The starting design is a nanobody that sits against a bacterial DUF4258 domain-containing protein, mainly through CDR2 and CDR3. All structures and outcomes here come from computational predictions of the interface, not from measurements.

Target sequence: MSNAAKKLSKQVLRSSGRTAANNLAEQLFMKQVKSNPLSGAKHLKNIIMNDSRWLASKGWIKMEQTKILKNGSKVVIHFVYNTITRKTADFKFK

Starting nanobody: QVQLVESGGGLAKPGGSLRLSCVATGTIISKYLTGWYRQAPGKDRELVAEIFISGSTHYADSVKGRFTISRDDAKNAVYLQMSDLKSEDTAVYYCNITDTRGVAYSDNFYDYWGQGTRVTVSS

In silico complex, binder last:
Amino acid sequence: MSNAAKKLSKQVLRSSGRTAANNLAEQLFMKQVKSNPLSGAKHLKNIIMNDSRWLASKGWIKMEQTKILKNGSKVVIHFVYNTITRKTADFKFK
Amino acid sequence: QVQLVESGGGLAKPGGSLRLSCVATGTIISKYLTGWYRQAPGKDRELVAEIFISGSTHYADSVKGRFTISRDDAKNAVYLQMSDLKSEDTAVYYCNITDTRGVAYSDNFYDYWGQGTRVTVSS
């Protein structure tokens, strides 16, 4: 636990696109987002969708939900949304 | 019960403009993913524009830069401002609202459609 927590802390400082929560607040927010992804999501415009899993030509766009925690820190979750099939995927902390 | 009533369609020349309106009754439109779809003769219905619950927007590539979707929560309405109209925009335009819970749990989603308003763009 402590070694994993230290490693996660270092990765979080500058990493993008991690999937593991660093604390309970992040875990709860990810769970909330996955349960109703579009209720508070914004479409991130000007993103080049060049991952072969999530091509724009197949209907995929990038979405974001944000939460301000009680301590004032900000949690950002990105995911992809298909405008044709209405499926979501690839949920990550940013 | 939920009803969606579209208006604002009609005849336009290439390069012209039209403004479509969709007024909802029986629900609060801002609770839904809301959008405009269109269906030309002999083609499948296709997404034109949508506005998410958050207010952010998405447009089909074919209309990007020419059409603008907006939502007026006080009037419980969604609009499509169409500019620089082309003959390819000729279609029946439908207002749609979609329950986002279906997106979260399955491939199934539940939505409501308006009756449609016809747009004809001809030289």

Numbering runs sequentially along each chain, with no antibody scheme. In CDR2, Phe52 lies against target His43, Ile61, Met63 and Tyr81, while Ser54 and Ser56 hydrogen-bond to the target backbone at Ala41 and His43. In CDR3, Thr100 meets target Asn36 and Leu38. Target Arg86 forms hydrogen bonds with binder Tyr37 and Thr98 and a salt bridge with binder Asp111. Each variant is made from the current lead, initially this design, and compared with it.

The Leu33Val + Ser56Thr change is predicted to hurt binding badly. In the lead, Leu33 only grazes target Leu38 and Tyr81, while Ser56 rests against target Lys42 beside its backbone hydrogen bond. The variant has no reliable pose, and either replacement could be responsible.

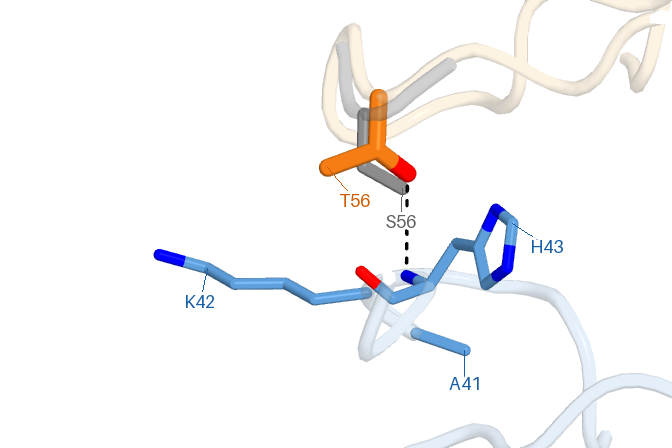
Ser56Thr beside target Ala41, Lys42 and His43, with the old side chain gray, the new one orange and target residues blue. Each close-up shows one of several predicted models, with close polar atoms joined by dashes; only those that persist from model to model count as bonds in the text.

Per the prediction, Ser56Arg + Phe109Tyr probably impairs recognition of the target severely. The variant cannot be placed with confidence. A long, positive arginine may be a poor neighbour for target Lys42, although the Phe109 ring, which lies against target Arg86, changes too.

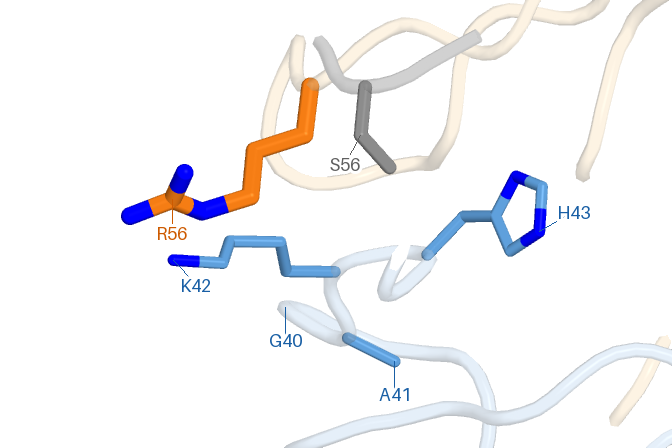
Ser56Arg with the target stretch from Gly40 to His43.

Thr98Ile is expected to make the nanobody bind the target worse. Isoleucine still leans on target Arg86 but has no hydroxyl to hydrogen-bond with it. This single replacement suggests that nonpolar contact cannot make up for that bond.

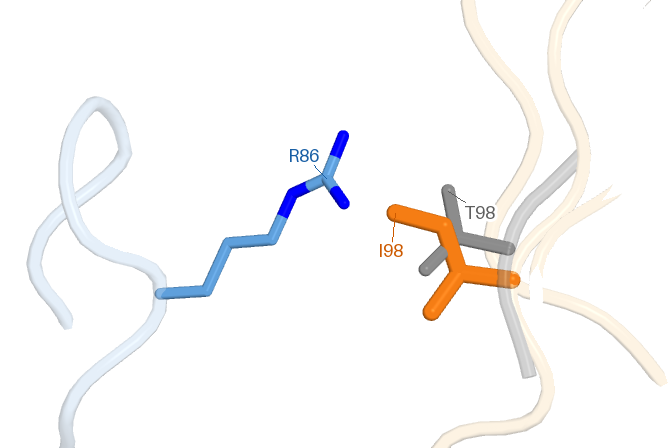
Thr98Ile beside target Arg86.

The short version for Thr98Ala + Phe109Tyr: predicted binding is worse. Ala98 loses the hydrogen bond and hardly reaches target Arg86, while Tyr109 lies against that arginine as phenylalanine does. Position 98 is the likelier cause, though this pair does not isolate it.

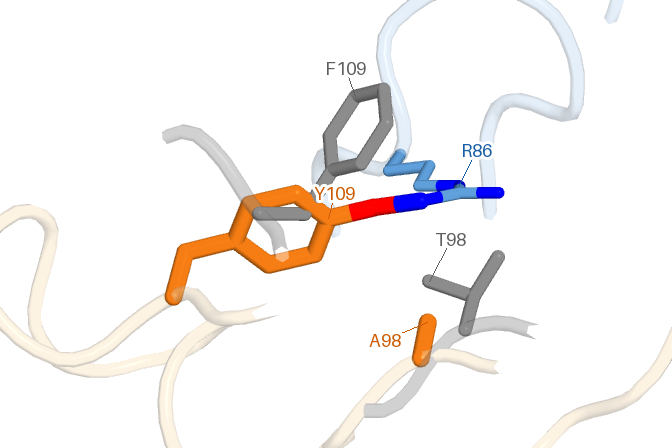
Thr98Ala and Phe109Tyr around target Arg86.

Ile53Pro + Val103Ile versus the current lead: stronger predicted binding. Pro53 keeps the contact with target Ser39 and adds Leu38. Where Val103 only brushes target Thr88, Ile103 also brushes Pro37, Leu38 and Arg86. Elsewhere, binder Phe52 gains target Leu38, binder Leu33 settles against target Arg86, and binder Gly102 forms a backbone-to-backbone hydrogen bond with target Ser35, although the Asp111 salt bridge is lost. Better nonpolar cover of Leu38 may explain the gain. Both replacements are carried forward.

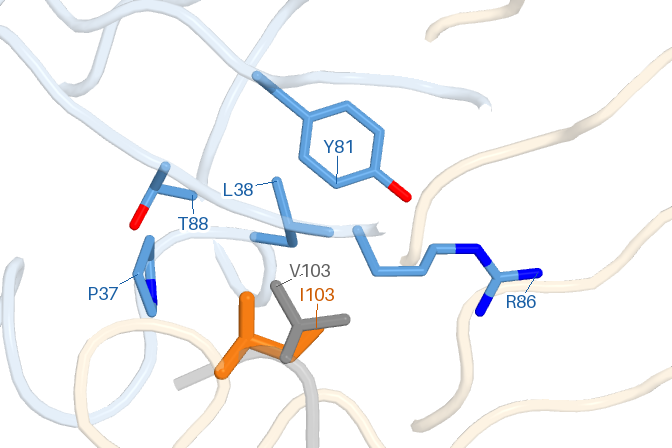
Val103Ile among target Pro37, Leu38, Tyr81, Arg86 and Thr88.

With Pro53Ala + Arg101Thr, modelled binding goes down sharply. Ala53 holds target Ser39 but lets go of Leu38, and Thr101 only skims target Ser35 and Asn36, whereas arginine rests on Asn36. Close contact with target His43 also shifts from binder His58 to Ser56. Both smaller side chains give up contact, so both may contribute.

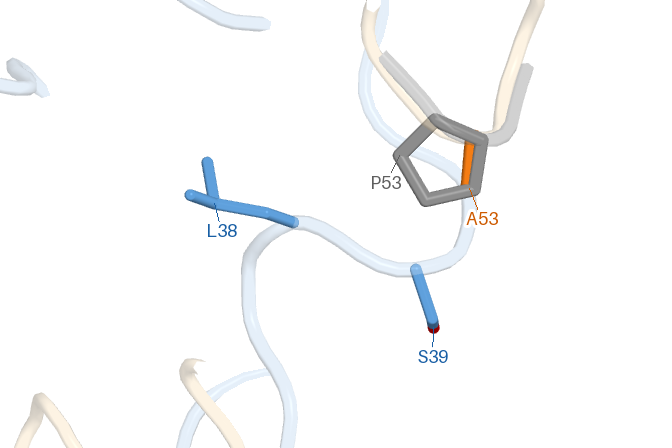
Pro53Ala beside target Leu38 and Ser39.

The Leu33Tyr + Tyr105Trp change greatly hurts predicted binding. In the lead, Leu33 lies against target Arg86 and Tyr105 against target Lys34. The larger side chains may not fit, but there is no dependable pose to confirm this.

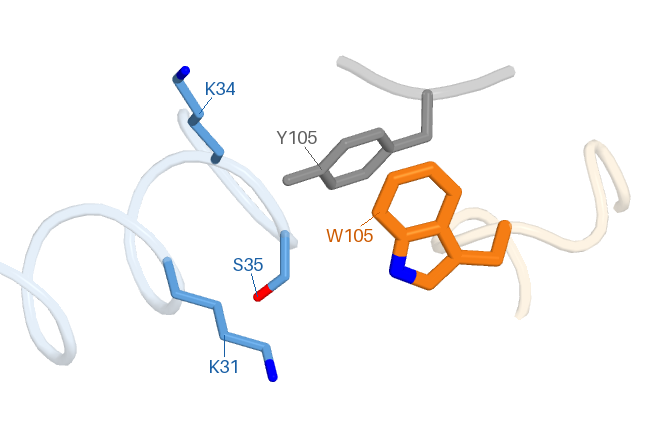
Tyr105Trp near target Lys31, Lys34 and Ser35, with the variant laid onto the earlier design's pose.

As modelled, Phe52Trp + Thr57Arg probably impairs recognition heavily. Phe52 occupies the patch formed by target Leu38, Met63 and Tyr81, and Thr57 hydrogen-bonds to target His43 and Lys45. No convincing pose emerges, so crowding by tryptophan and repulsion between arginine and Lys45 remain conjectures.

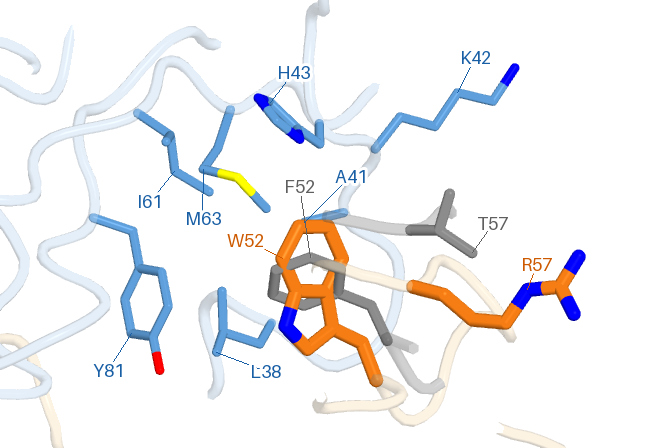
Phe52Trp and Thr57Arg with target Leu38, His43, Ile61, Met63 and Tyr81.

Thr100Ser + Asp107Glu is predicted to make the nanobody bind far worse. Ser100 keeps target Asn36 and Leu38, adding contact with Pro37 and a hydrogen bond to the Leu38 backbone. Either acid at 107 scarcely reaches target Lys87. Binder Leu33 moves from target Arg86 to Leu38, binder Ser54 gains target Lys42, and the Asp111 salt bridge returns. These contacts do not explain the drop.

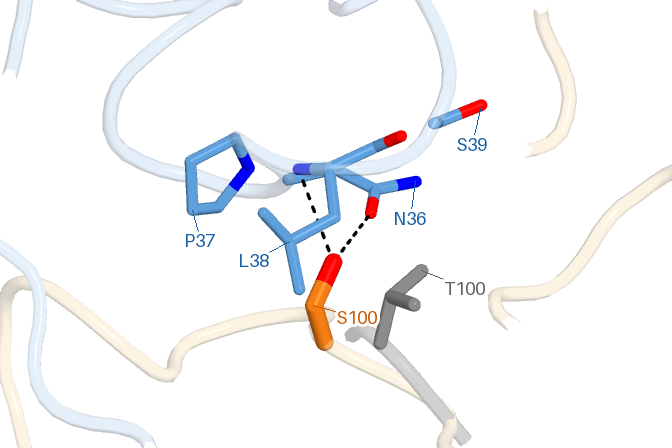
Thr100Ser along target Asn36, Pro37, Leu38 and Ser39.

In short, for Phe52Ile + Pro53Leu, much worse binding is expected. The pair removes the aromatic ring from the target's nonpolar patch and the proline from beside target Leu38 and Ser39. Shape or loop rigidity may matter beyond hydrophobicity, but the variant's placement is too uncertain to tell.

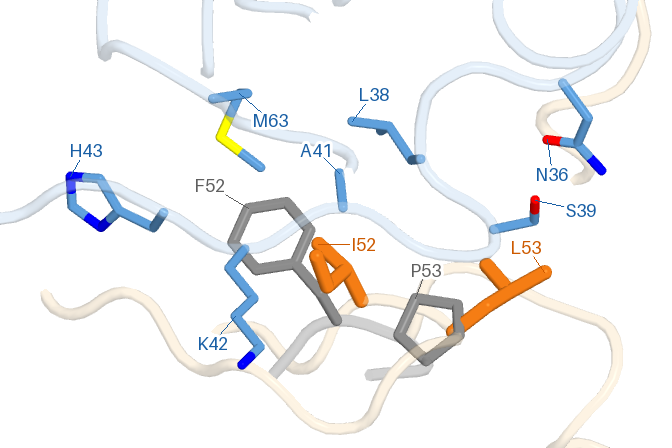
Phe52Ile and Pro53Leu near target Leu38, Ser39, His43 and Met63.

Leu33Gln + Tyr105Phe versus the current lead: far weaker in the prediction. Glutamine makes the side chain next to target Arg86 polar, and phenylalanine removes a hydroxyl from the ring by target Lys34. Without a trustworthy pose, the cause stays open.

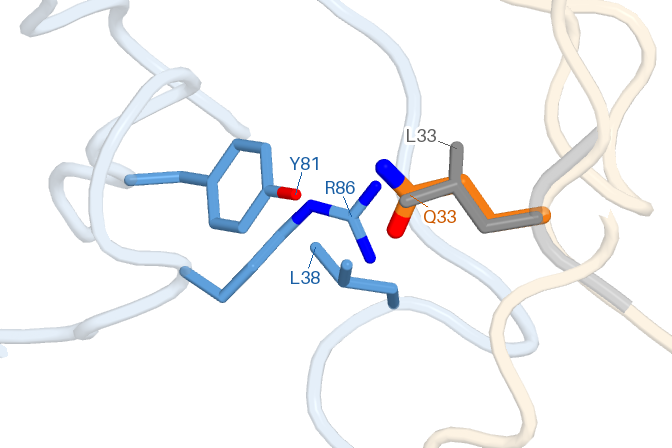
Leu33Gln near target Leu38, Tyr81 and Arg86, with the variant laid onto the earlier design's pose.

What happens to predicted binding with Gly102Ala is that it goes up. Alanine makes no steady target contact, and the glycine's backbone bond to target Ser35 disappears. Binder Leu33, Pro53 and Tyr105 also loosen from target Arg86, Leu38 and Lys34, respectively. In exchange, Arg86 gains a hydrogen bond with binder Asn96 and regains the Asp111 salt bridge. The benefit seems indirect: less flexible than glycine, alanine may favor a CDR3 shape that suits Arg86. This variant becomes the lead.

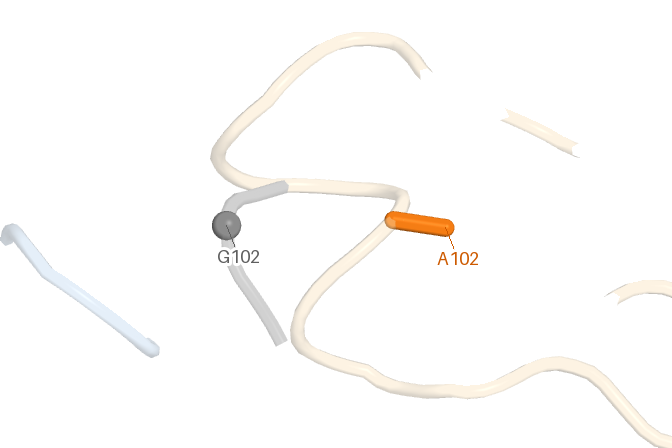
Gly102Ala, with the old binder laid onto the new pose and no target residue close enough to draw.

The Leu33Phe + Ala104Arg change is computed to hurt binding severely. Both original residues touch the target only lightly, Leu33 near Leu38, Tyr81 and Arg86, and Ala104 along Lys34 to Pro37. The variant finds no reliable pose, suggesting that light contact need not mean room for a larger side chain.

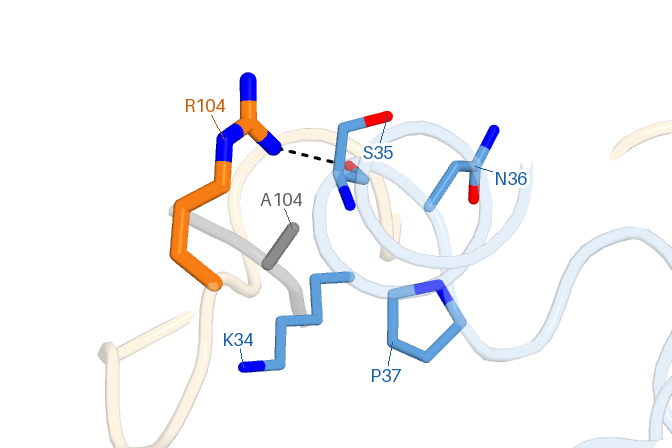
Ala104Arg beside target Lys34, Ser35, Asn36 and Pro37.

Per the prediction, Thr98Trp + Arg101Leu probably impairs recognition by a wide margin. Trp98 lies against target Arg86 without threonine's hydrogen bond, while position 101 stays in marginal contact with target Asn36. A new hydrogen bond between binder Glu50 and target Tyr81 does not compensate. The result again fits a need for the hydroxyl at 98.

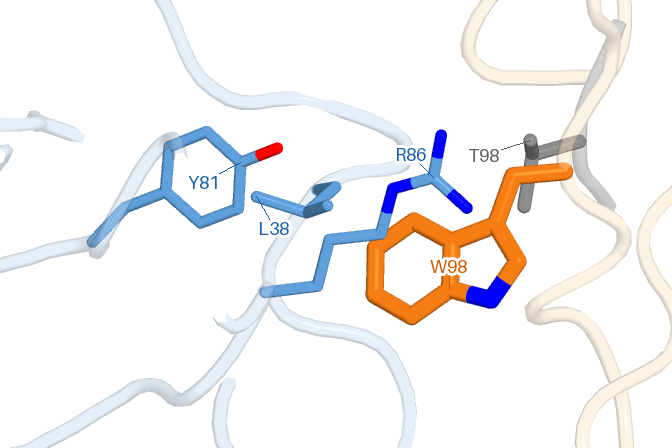
Thr98Trp with target Leu38, Tyr81 and Arg86.

Ser54Thr + Asp111Glu is expected to make the nanobody bind better. Thr54 keeps the hydrogen bond to the target Ala41 backbone and, with an extra methyl group, now nestles against Gly40 and Ala41. The longer Glu111 preserves the salt bridge to target Arg86, and binder Thr100 gains target Ser39. Neither conservative replacement can be credited alone, and both join the lead.

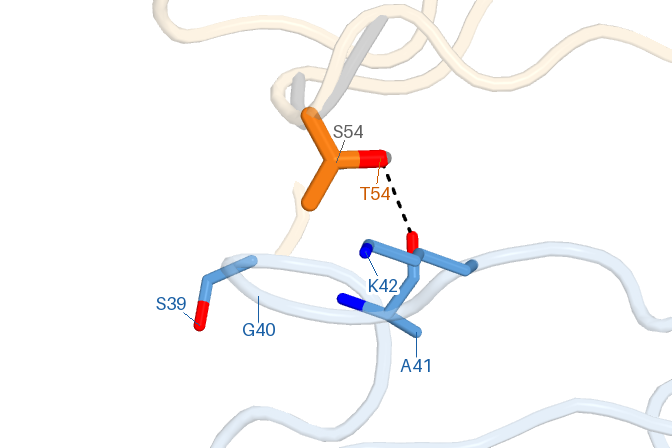
Ser54Thr beside target Ser39, Gly40, Ala41 and Lys42.

The short version for Glu111Trp: worse binding is predicted. Tryptophan rests against target Arg86 but cannot form glutamate's salt bridge. Charge pairing appears to be worth more here than a broad aromatic surface.

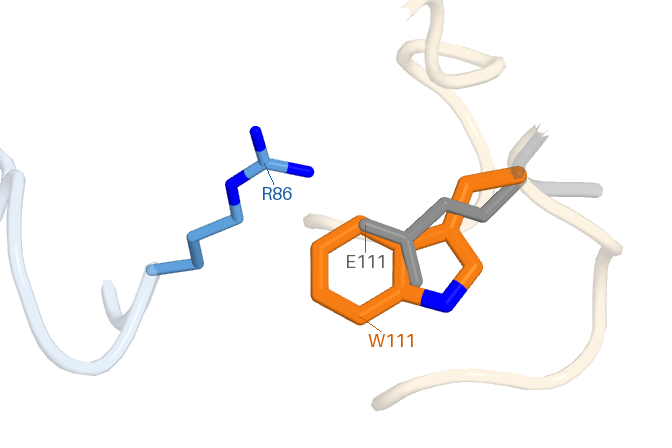
Glu111Trp beside target Arg86.

Phe52Tyr + Thr100Gly versus the current lead: much weaker, as modelled. Tyr52 retains target Leu38 and Met63 but loses Tyr81. Gly100 gives up the hydrogen bond to target Asn36 and the contacts with Leu38 and Ser39. Either loss could matter, and new contacts from binder Leu33 and Pro53 to target Leu38, and from binder Ala104 to target Pro37, do not offset them.

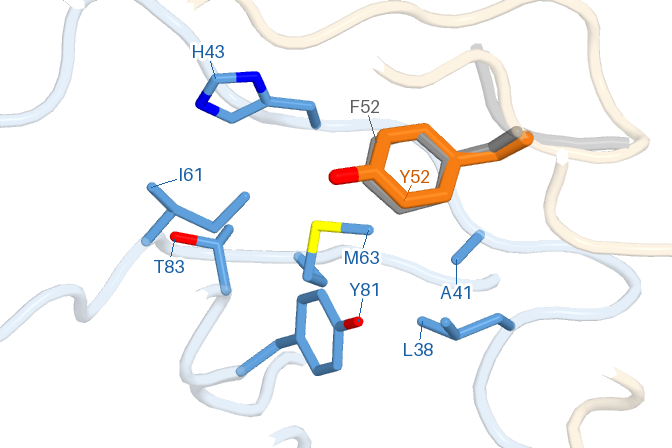
Phe52Tyr among target Leu38, His43, Ile61, Met63 and Tyr81.

With Phe52Leu + Ser56Ala, predicted binding falls steeply. The pair removes the ring facing target Leu38, Met63 and Tyr81, along with the serine hydroxyl near target His43. The resulting pose is uncertain, and the two effects cannot be separated.

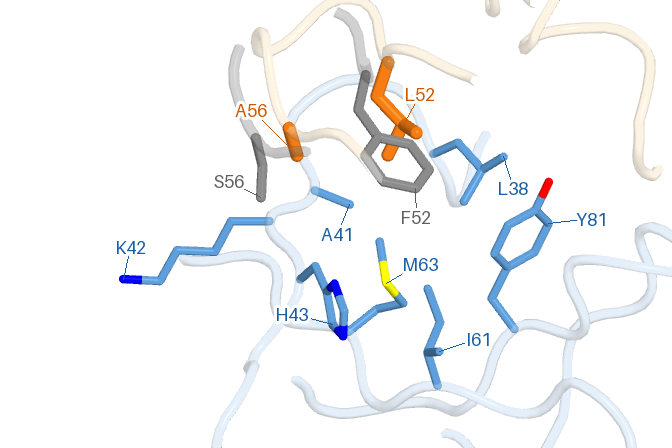
Phe52Leu and Ser56Ala with target Leu38, Lys42, His43, Met63 and Tyr81.

The best design overall carries Ile53Pro + Ser54Thr + Gly102Ala + Val103Ile + Asp111Glu. Its interface is modelled with confidence, and it is predicted to bind far better than the starting design.

Final nanobody: QVQLVESGGGLAKPGGSLRLSCVATGTIISKYLTGWYRQAPGKDRELVAEIFPTGSTHYADSVKGRFTISRDDAKNAVYLQMSDLKSEDTAVYYCNITDTRAIAYSDNFYEYWGQGTRVTVSS

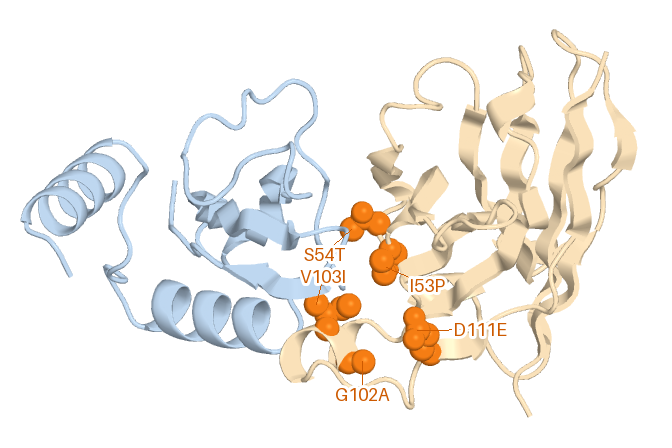
The whole final complex, with the target pale blue, the binder pale orange and side chains that differ from the start as orange spheres.

The predictions favor a binder that surrounds target Arg86 with polar partners: an acid at 111, threonine at 98, and hydrogen bonds from Tyr37 and Asn96. Single replacements at 98 and 111 argue against trading these bonds for hydrophobic contact. On the target's Leu38, Met63 and Tyr81 patch, the favored design has phenylalanine at 52, with Ile103 and Thr100 also covering Leu38 and the latter bonding to target Asn36. Along target Ser39 to Lys45, it uses compact CDR2 residues: Pro53, then Thr54, Ser56 and Thr57 for hydrogen bonds, with His58 resting on target His43, Ile61 and Thr83. Alanine is favored over glycine at 102, despite making no steady contact.

The predictions also counsel against disturbing binder Leu33, Phe52, Ser56 or Thr100. Every variant that alters one fares far worse, although each carries a second replacement that may share the blame. Overall, they favor modest changes in shape that keep the polar partners of Arg86 in place over the addition of large aromatic or positively charged side chains.